User: What surface of the target does this antibody Fv cover?

Model: The target is a P-II family nitrogen regulator from an Omnitrophica bacterium, and the modelled site is a mostly helical face with some adjoining loop residues. Every effect described here reflects how a predicted structure's interface is rated, so both structures and outcomes are computed rather than measured.

User: Here are the sequences, numbered sequentially along each chain rather than by an antibody scheme.

Target: MELLIIILNREDYLQKILSLLVEAGVKGATIINSEGLGHFLAYEVPIFAGLRHLIGERKGANRTILAVIEEEVFSKFKELLHEEEIDFTQSQTGIIVTIPIKEVIKHKP

Starting Fv: VH: QVQLVQSGAEVKKPGSSVKVSCKASGYDFKYPRIHWVRQAPGQGLEWMGWIFSEYGLTQYNEKFKGRVTITADKSTSTAYMELSSLRSEDTAVYYCARSEKGMAYWGQGTTVTVSS VL: DIQMTQSPSSLSASVGDRVTITCKASQNIYDYVAWYQQKPGKAPKSLISSKFSADSGVPSRFSGSGSGTDFTLTISSLQPEDFATYFCQQRIRLPPTFGQGTKVEIK

The two are predicted to dock like this:
Amino acid sequence: MELLIIILNREDYLQKILSLLVEAGVKGATIINSEGLGHFLAYEVPIFAGLRHLIGERKGANRTILAVIEEEVFSKFKELLHEEEIDFTQSQTGIIVTIPIKEVIKHKP
Amino acid sequence: QVQLVQSGAEVKKPGSSVKVSCKASGYDFKYPRIHWVRQAPGQGLEWMGWIFSEYGLTQYNEKFKGRVTITADKSTSTAYMELSSLRSEDTAVYYCARSEKGMAYWGQGTTVTVSS
Amino acid sequence: DIQMTQSPSSLSASVGDRVTITCKASQNIYDYVAWYQQKPGKAPKSLISSKFSADSGVPSRFSGSGSGTDFTLTISSLQPEDFATYFCQQRIRLPPTFGQGTKVEIK
């Protein structure tokens, strides 16, 4: 079991990524509205307002997706991302991280 | 060079089943999803489902849920689509298609005719 | 399901004409649209699978445009081999759905 964490800066990818998670067999996911540090500094701290042209004209809000998954689901998801040409190594896309889970307590149907 | 070769035309009676095959040949394999799409005479295209053959993972159009089964045999590089409880409305050309890096390869199609 | 509605359902054109085919999605699909060509008795052929540019091996006279719900396939100078039926498809959600098709006929 792993905790999947997706920090997503590309709003236009959100629906597709959620669809691919479902296709890979994810049973549930939580979507959080979030903000990156660079965006906070550029728009909320006046001394850093000059950063706005460095981080582009995009809204700085991003999305964070959390899911508890089996390792097989993550393997399928990565392959589906590749097939759909969604590449997190590209600038301004985001980060995918998995963390091993020691223990899970949840409803078992 | 990848080719998708489908089984031949079939004539079936209402209430029966059909199983169409799709064999990849000349295949330089990378984890492809195989889609099944049908086209009734004079009609548009209708997606039926796909299989990710490496894992046996499938997704189906809810319209066909309970009637369609998609399988694969990795040893022969062949995918199968079986449609049960056939009706006259299932008369169509059935295609398999592969999608990779935003490109699609299509089989030649298999005509299935359902008549009494 | 996301409905894709094409217009026109058919058109007549001459070699050399500029042809446009439109496709409207029932909800926002961003730019997740694909375009296919189908000749009588043949399987569909992918023209544009992503980003509105013609796929590899497809003539550059084919291009896509649009965003959100409204999309256009353009053939900049119609050739004799382009007389066919054209379909749009949304690729954002399952089930992927196709437009009803646009038949391009010789005038």
């Amino acid at each position: 079991m792993e905790l999947l964490i997706i920090i997503l800066n590309r709003e236009d990818y959100l629906q597709k990524i959620l669809s691919l998670l479902v296709e890979a067999g994810v049973k549930g996911a939580t979507i959080i509205n979030s903000e990156g540090l660079g965006h906070f500094l550029a728009y909320e701290v006046p001394i850093f307002a000059g950063l706005r042209h460095l981080i582009g004209e995009r809204k700085g809000a991003n999305r964070t997706i959390l899911a508890v998954i089996e390792e097989e689901v993550f393997s399928k998801f990565k392959e589906l991302l590749h097939e759909e040409e969604i590449d997190f190594t590209q600038s301004q896309t985001g980060i995918i991280v998995t963390i091993p889970i020691k223990e899970v307590i949840k409803h078992k149907p | 060079q990848v080719q998708l070769v489908q089984s031949g035309a079939e004539v079936k009676k209402p209430g029966s089943s059909v199983k169409v095959s799709c064999k990849a040949s000349g295949y330089d394999f990378k984890y492809p999803r195989i889609h099944w799409v049908r086209q009734a005479p004079g009609q548009g295209l209708e997606w039926m489902g796909w299989i990710f053959s490496e894992y046996g993972l499938t997704q189906y159009n809810e319209k066909f849920k309970g009637r369609v089964t998609i399988t694969a045999d990795k040893s022969t590089s062949t995918a199968y689509m079986e449609l049960s409880s056939l009706r006259s409305e299932d008369t169509a050309v059935y295609y398999c298609a592969r999608s990779e890096k935003g490109m699609a390869y299509w089989g030649q199609g298999t005509t299935v005719t359902v008549s009494s | 399901d996301i409905q894709m509605t094409q217009s026109p359902s058919s058109l007549s054109a001459s070699v050399g004409d500029r042809v446009t085919i439109t496709c409207k999605a029932s909800q926002n699909i961003y730019d997740y649209v694909a375009w296919y060509q189908q000749k009588p008795g043949k399987a569909p052929k992918s023209l544009i699978s992503s980003k509105f540019s013609a796929d590899s091996g497809v003539p550059s006279r084919f291009s896509g445009s649009g965003s959100g719900t409204d999309f256009t396939l353009t053939i900049s100078s119609l050739q004799p081999e382009d007389f066919a039926t054209y379909f749009c498809q949304q690729r954002i959600r399952l089930p992927p759905t196709f437009g009803q098709g646009t038949k391009v006929e010789i005038k």

Each round alters the best design so far, the parent. What comes of E to R at VH position 100 with I to S at VL position 92?

Model: The pair ranks worse. It reverses a charge in CDR-H3 and trades a hydrophobic side chain for a small polar one in CDR-L3. Neither the start nor the variant docks reliably, so contacts cannot explain the drop.

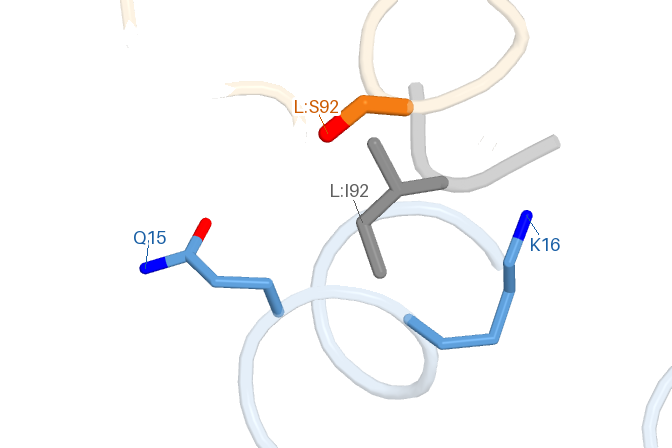
I to S at VL position 92 near target Q15 and K16, with old side chains gray, new ones orange and target residues blue. Throughout, dashed lines are the polar contacts of just the one model drawn; a bond that most other predictions lack is treated as absent in the text.

User: What about Y to K at position 30 and Y to V at position 32, both in VL?

Model: These swaps are predicted to diminish binding. CDR-L1 gives up aromatic rings that could cover target surface, but with the placement still uncertain, that reason is a guess.

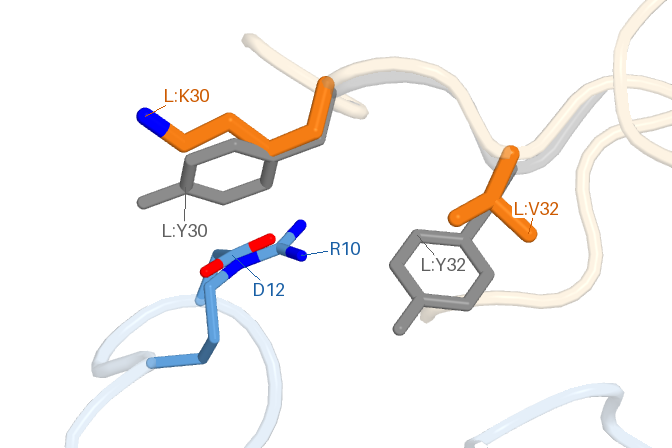
The swaps at VL positions 30 and 32 near target R10 and D12, with the parent overlaid on the new pose.

User: And in VH, L to R at position 57 with S to P at position 99?

Model: The prediction is deleterious. Arginine adds charge to CDR-H2 and proline constrains CDR-H3, yet no dependable pose emerges to show which matters.

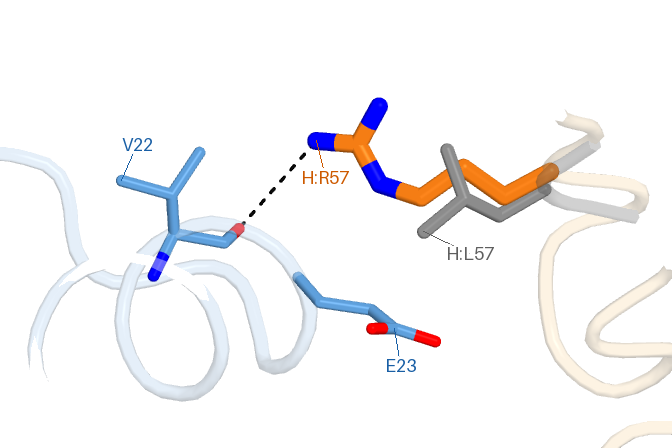
L to R at VH position 57 near target V22 and E23, with the parent overlaid on the new pose.

User: Suppose VH takes Q to K at position 59, while VL takes Y to N at position 30, I to V at position 92 and R to K at position 93?

Model: That combination ranks worse than the start, which remains the parent. The docking stays unresolved, leaving no contacts to interpret.

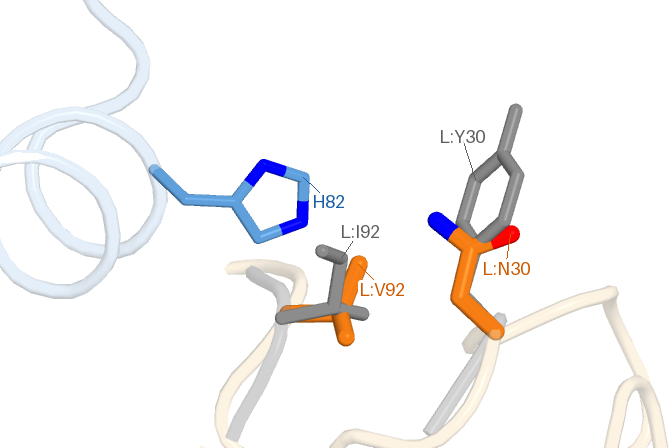
The swaps at VL positions 30 and 92 with target H82, the parent overlaid on the new pose.

User: How do D to Q at position 31 and P to Y at position 96 of VL fare?

Model: They are predicted to boost binding, and the variant becomes the parent. The Fv now has a well-defined pose, in which VL Q31 hydrogen-bonds to target D12 and VL Y96 to target K16 and E23. Glutamine plausibly avoids repulsion between aspartates, while tyrosine offers a hydroxyl that proline lacks. The credit belongs to the pair.

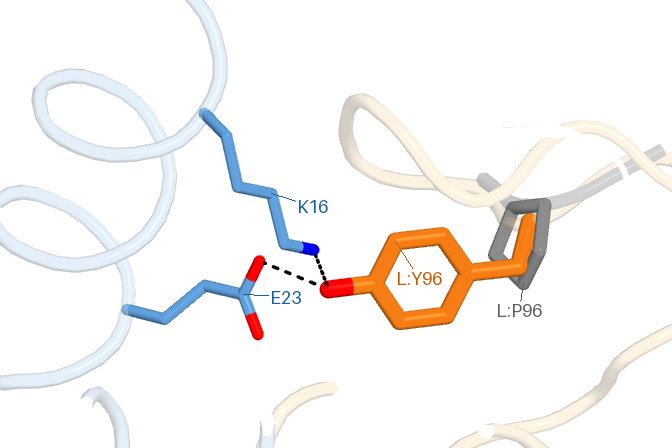
P to Y at VL position 96 with target K16 and E23.

User: What happens with R to K at position 33 and F to G at position 52 in VH?

Model: The design ranks far worse and loses its defined pose. In the parent, VH R33 forms salt bridges with target E23, E83 and E84, while VH F52 rests against target E79 and L80. Lysine keeps the charge but probably cannot bridge those acids as arginine's broad guanidinium group does, and glycine leaves no side chain to pack.

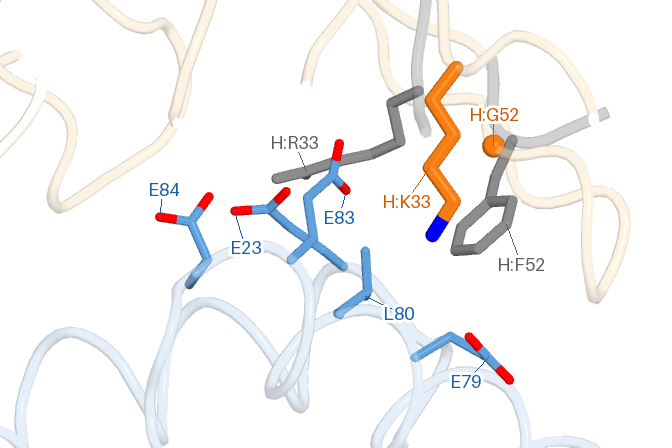
The swaps at VH positions 33 and 52, overlaid on the parent's pose, with target E23, E79, L80, E83 and E84.

User: Take L to F at VH position 57 with Y to A at VL position 32.

Model: This version is predicted to bind worse, with no reliable placement. The parent's VH L57 lies against target A24 and K76, and its VL Y32 against target K16. Alanine likely uncovers the lysine's long hydrocarbon stem, though the phenylalanine's share of the loss is unknown.

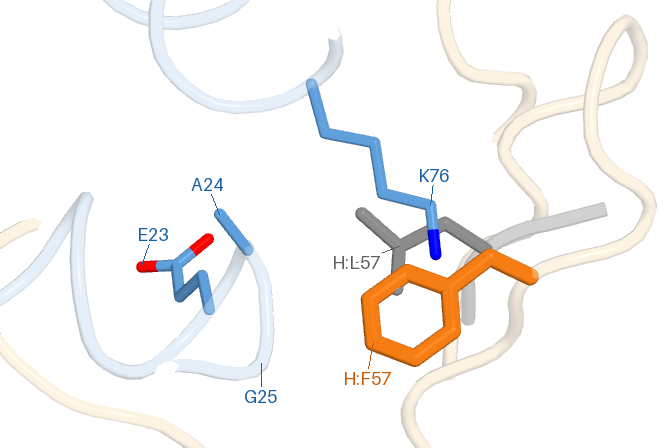
L to F at VH position 57 with target E23, A24, G25 and K76.

User: What of R to S at position 91 and I to V at position 92 in VL?

Model: Together they rank far worse, and the docking becomes uncertain. VL R91 makes a salt bridge with target E84 and a backbone hydrogen bond to target K16. VL I92 nestles against target Q15 and K16, its backbone bonding to target S19. Shrinking both neighbours may leave CDR-L3 too little bulk against the helix.

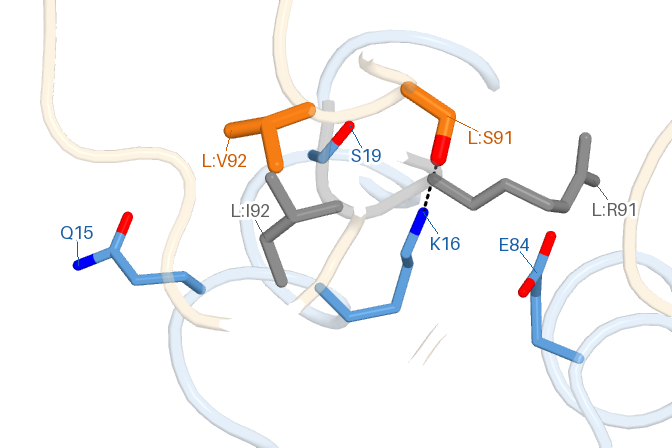
The swaps at VL positions 91 and 92 with target Q15, K16, S19 and E84.

User: Consider Y to E at position 55 and L to K at position 57 in VH, plus I to Y at position 92 and L to E at position 94 in VL.

Model: The set is predicted to be strongly deleterious, and no trustworthy pose remains. In the parent, VH Y55 covers target S75, K76 and E79, and VL L94 touches target E23. The new glutamates would thus sit near acids, and the new lysine near target K76. Repulsion is a reasonable suspect, as is crowding from tyrosine at VL position 92.

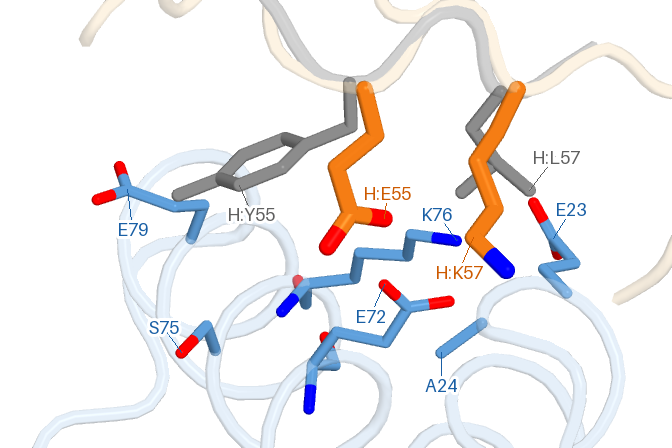
The swaps at VH positions 55 and 57, overlaid on the parent's pose, with target E23, A24, E72, S75, K76 and E79.

User: And R to Y at VH position 33 with R to M at VL position 93?

Model: Predicted binding is greatly diminished, and the Fv no longer settles in place. VL R93 only grazes target Q15 and S19, so the likelier cause is losing VH R33, whose salt bridges a neutral tyrosine cannot supply.

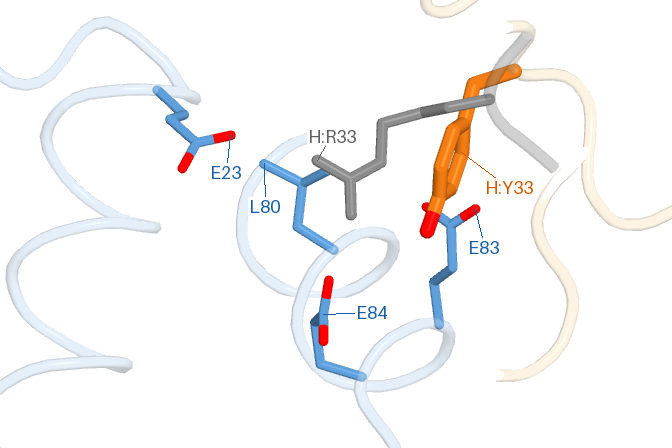
R to Y at VH position 33, overlaid on the parent's pose, with target E23, L80, E83 and E84.

User: How about P to Y at position 32 and F to M at position 52 in VH, with Y to W at position 32 and R to L at position 91 in VL?

Model: This ranks better, and all four swaps carry forward. Where tyrosine met only target K16, the larger VL W32 also covers target Y13 and I86 and hydrogen-bonds to the backbone of target D12. Flexible VH M52 keeps target E79 and L80 and adds K76. VH Y32, like the proline, hardly reaches the target.

There are costs. VL L91 keeps the backbone bond but gives up the salt bridge to target E84, and VL Y96 loses its bond to target K16. VH E54 and E100 also come near the like charges of target E79 and E85. Broader packing seems to outweigh all this, though no swap is isolated.

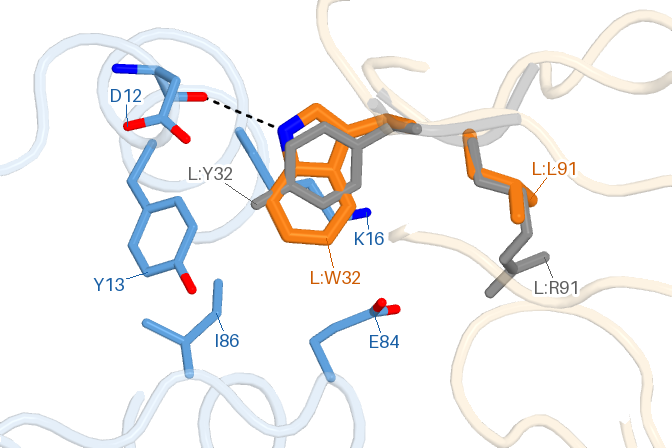
The swaps at VL positions 32 and 91 with target D12, Y13, K16, E84 and I86.

User: What follows from M to F at VH position 52 with R to I at VL position 93?

Model: The parent stays, as this variant ranks worse. Phenylalanine contacts target E79 but loses K76 and L80, perhaps because a rigid ring adapts less well than methionine. Isoleucine drops the hydrogen bond that VL R93 now makes to target Q15. Elsewhere, VH K101 loses its packing with target E84, and VL Y30 with target Q15.

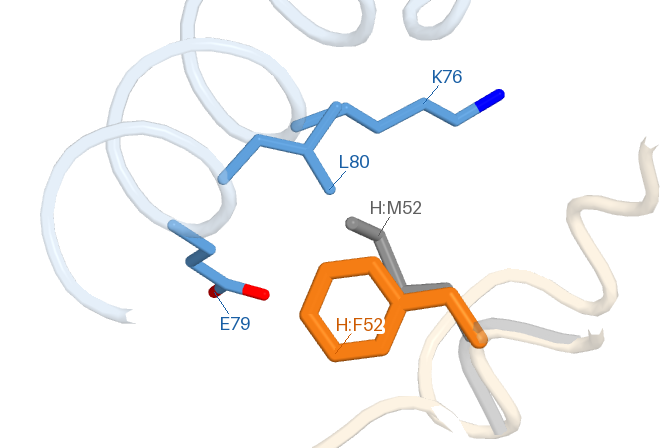
M to F at VH position 52 with target K76, E79 and L80.

User: And R to L at position 33 with S to T at position 99, both in VH?

Model: The Fv is predicted to bind far worse, in a different pose. Leucine merely brushes target V22 and E23 in place of arginine's salt bridges, and threonine loses serine's hydrogen bond to target E83. The acidic cluster appears to need its polar partners to hold the orientation.

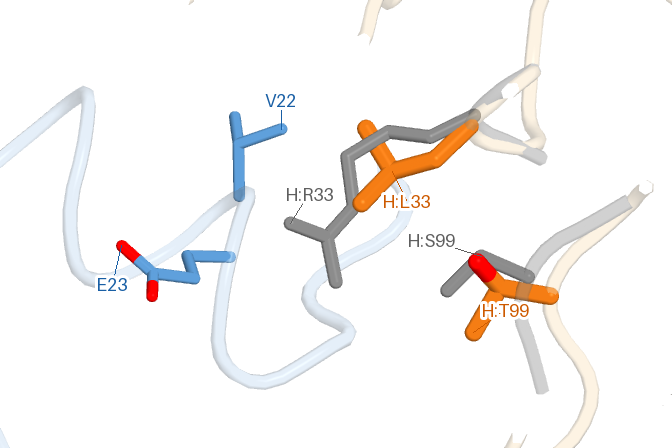
The swaps at VH positions 33 and 99 near target V22 and E23, with the parent overlaid on the new pose.

User: What about L to Y at VH position 57 with R to V at VL position 93?

Model: The pair is predicted to be beneficial and gives a new parent. VH Y57 keeps leucine's contacts with target A24 and K76 and adds hydrogen bonds to the backbone of target E23 and G25, which the phenylalanine tried earlier has no hydroxyl to make. Valine, like isoleucine, forfeits the bond to target Q15, and VL Y30 again loses that residue. This suggests that tyrosine drives the gain and that those losses are affordable.

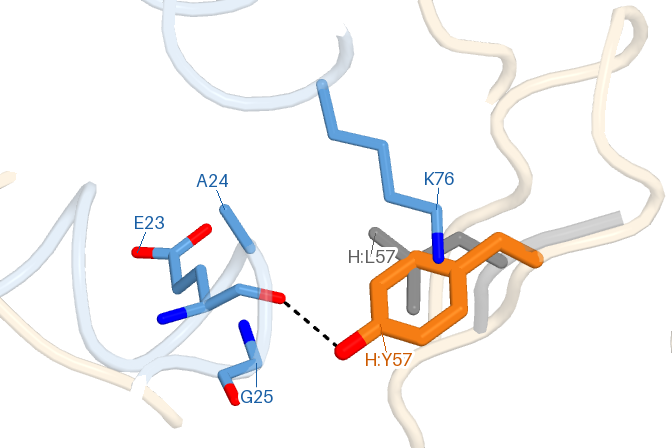
L to Y at VH position 57 with target E23, A24, G25 and K76.

User: How do Y to N at position 30 and L to Y at position 94 of VL do?

Model: They rank far worse, leaving the placement in doubt. The parent's VL Y30 leans on target D12 and its VL L94 on target E23. Asparagine may cover too little, or tyrosine may crowd a glutamate that several binder residues share.

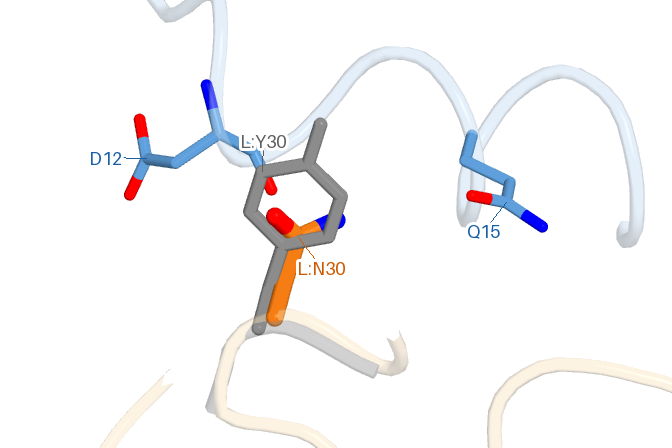
Y to N at VL position 30, overlaid on the parent's pose, with target D12 and Q15.

User: Suppose VH takes M to F at position 52 and K to A at position 101, and VL takes W to F at position 32 and I to V at position 92?

Model: These swaps are predicted to diminish binding sharply. VH F52 loses target K76, VL F32 loses target I86, and VL V92 loses target K16. VH A101 gains a backbone hydrogen bond with target E83 but surrenders lysine's salt bridge to target E85. The losses probably add up.

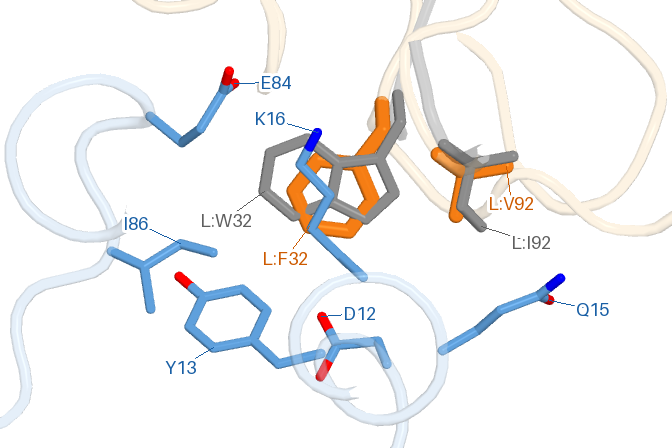
The swaps at VL positions 32 and 92 with target D12, Y13, Q15, K16, E84 and I86.

User: Which design comes out best overall?

Model: The one from round 14, which ranks far better than the start and has a confidently predicted interface. It carries Y32, M52 and Y57 in VH, and Q31, W32, L91, V93 and Y96 in VL.

Final Fv: VH: QVQLVQSGAEVKKPGSSVKVSCKASGYDFKYYRIHWVRQAPGQGLEWMGWIMSEYGYTQYNEKFKGRVTITADKSTSTAYMELSSLRSEDTAVYYCARSEKGMAYWGQGTTVTVSS VL: DIQMTQSPSSLSASVGDRVTITCKASQNIYQWVAWYQQKPGKAPKSLISSKFSADSGVPSRFSGSGSGTDFTLTISSLQPEDFATYFCQQLIVLPYTFGQGTKVEIK

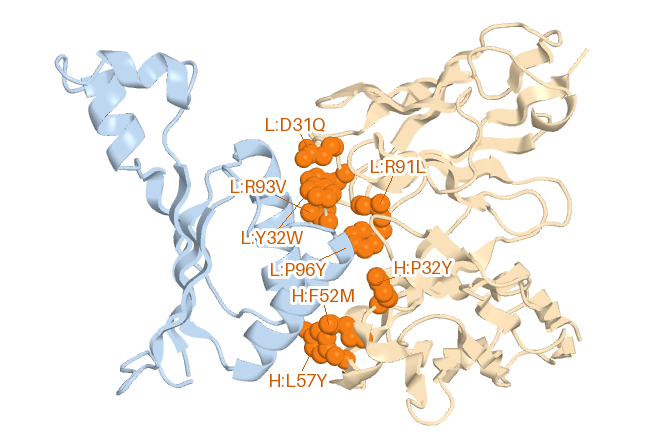
The whole final complex, with the target pale blue, the binder pale orange and side chains that differ from the start as orange spheres.

User: So what does this target want from a binder?

Model: The predictions favor positive and hydrogen-bonding partners for its acids: arginine at VH position 33 for target E23, E83 and E84, lysine at VH position 101 for E85, serine at VH position 99 for E83, glutamine at VL position 31 for D12 and tyrosine at VL position 96 for E23.

Around these, they favor close packing. In VH, that means methionine at position 52 and tyrosines at 55 and 57, all meeting target K76. In VL, it means tryptophan at position 32 over target Y13, K16 and I86, with Y30, I92 and L94 alongside. VL position 93 appears tolerant.

Because every swap comes with others, these preferences are inferences. The predictions argue against replacing VH R33, even with lysine, against shrinking the packing side chains, and against adding negative charge opposite the target's acids.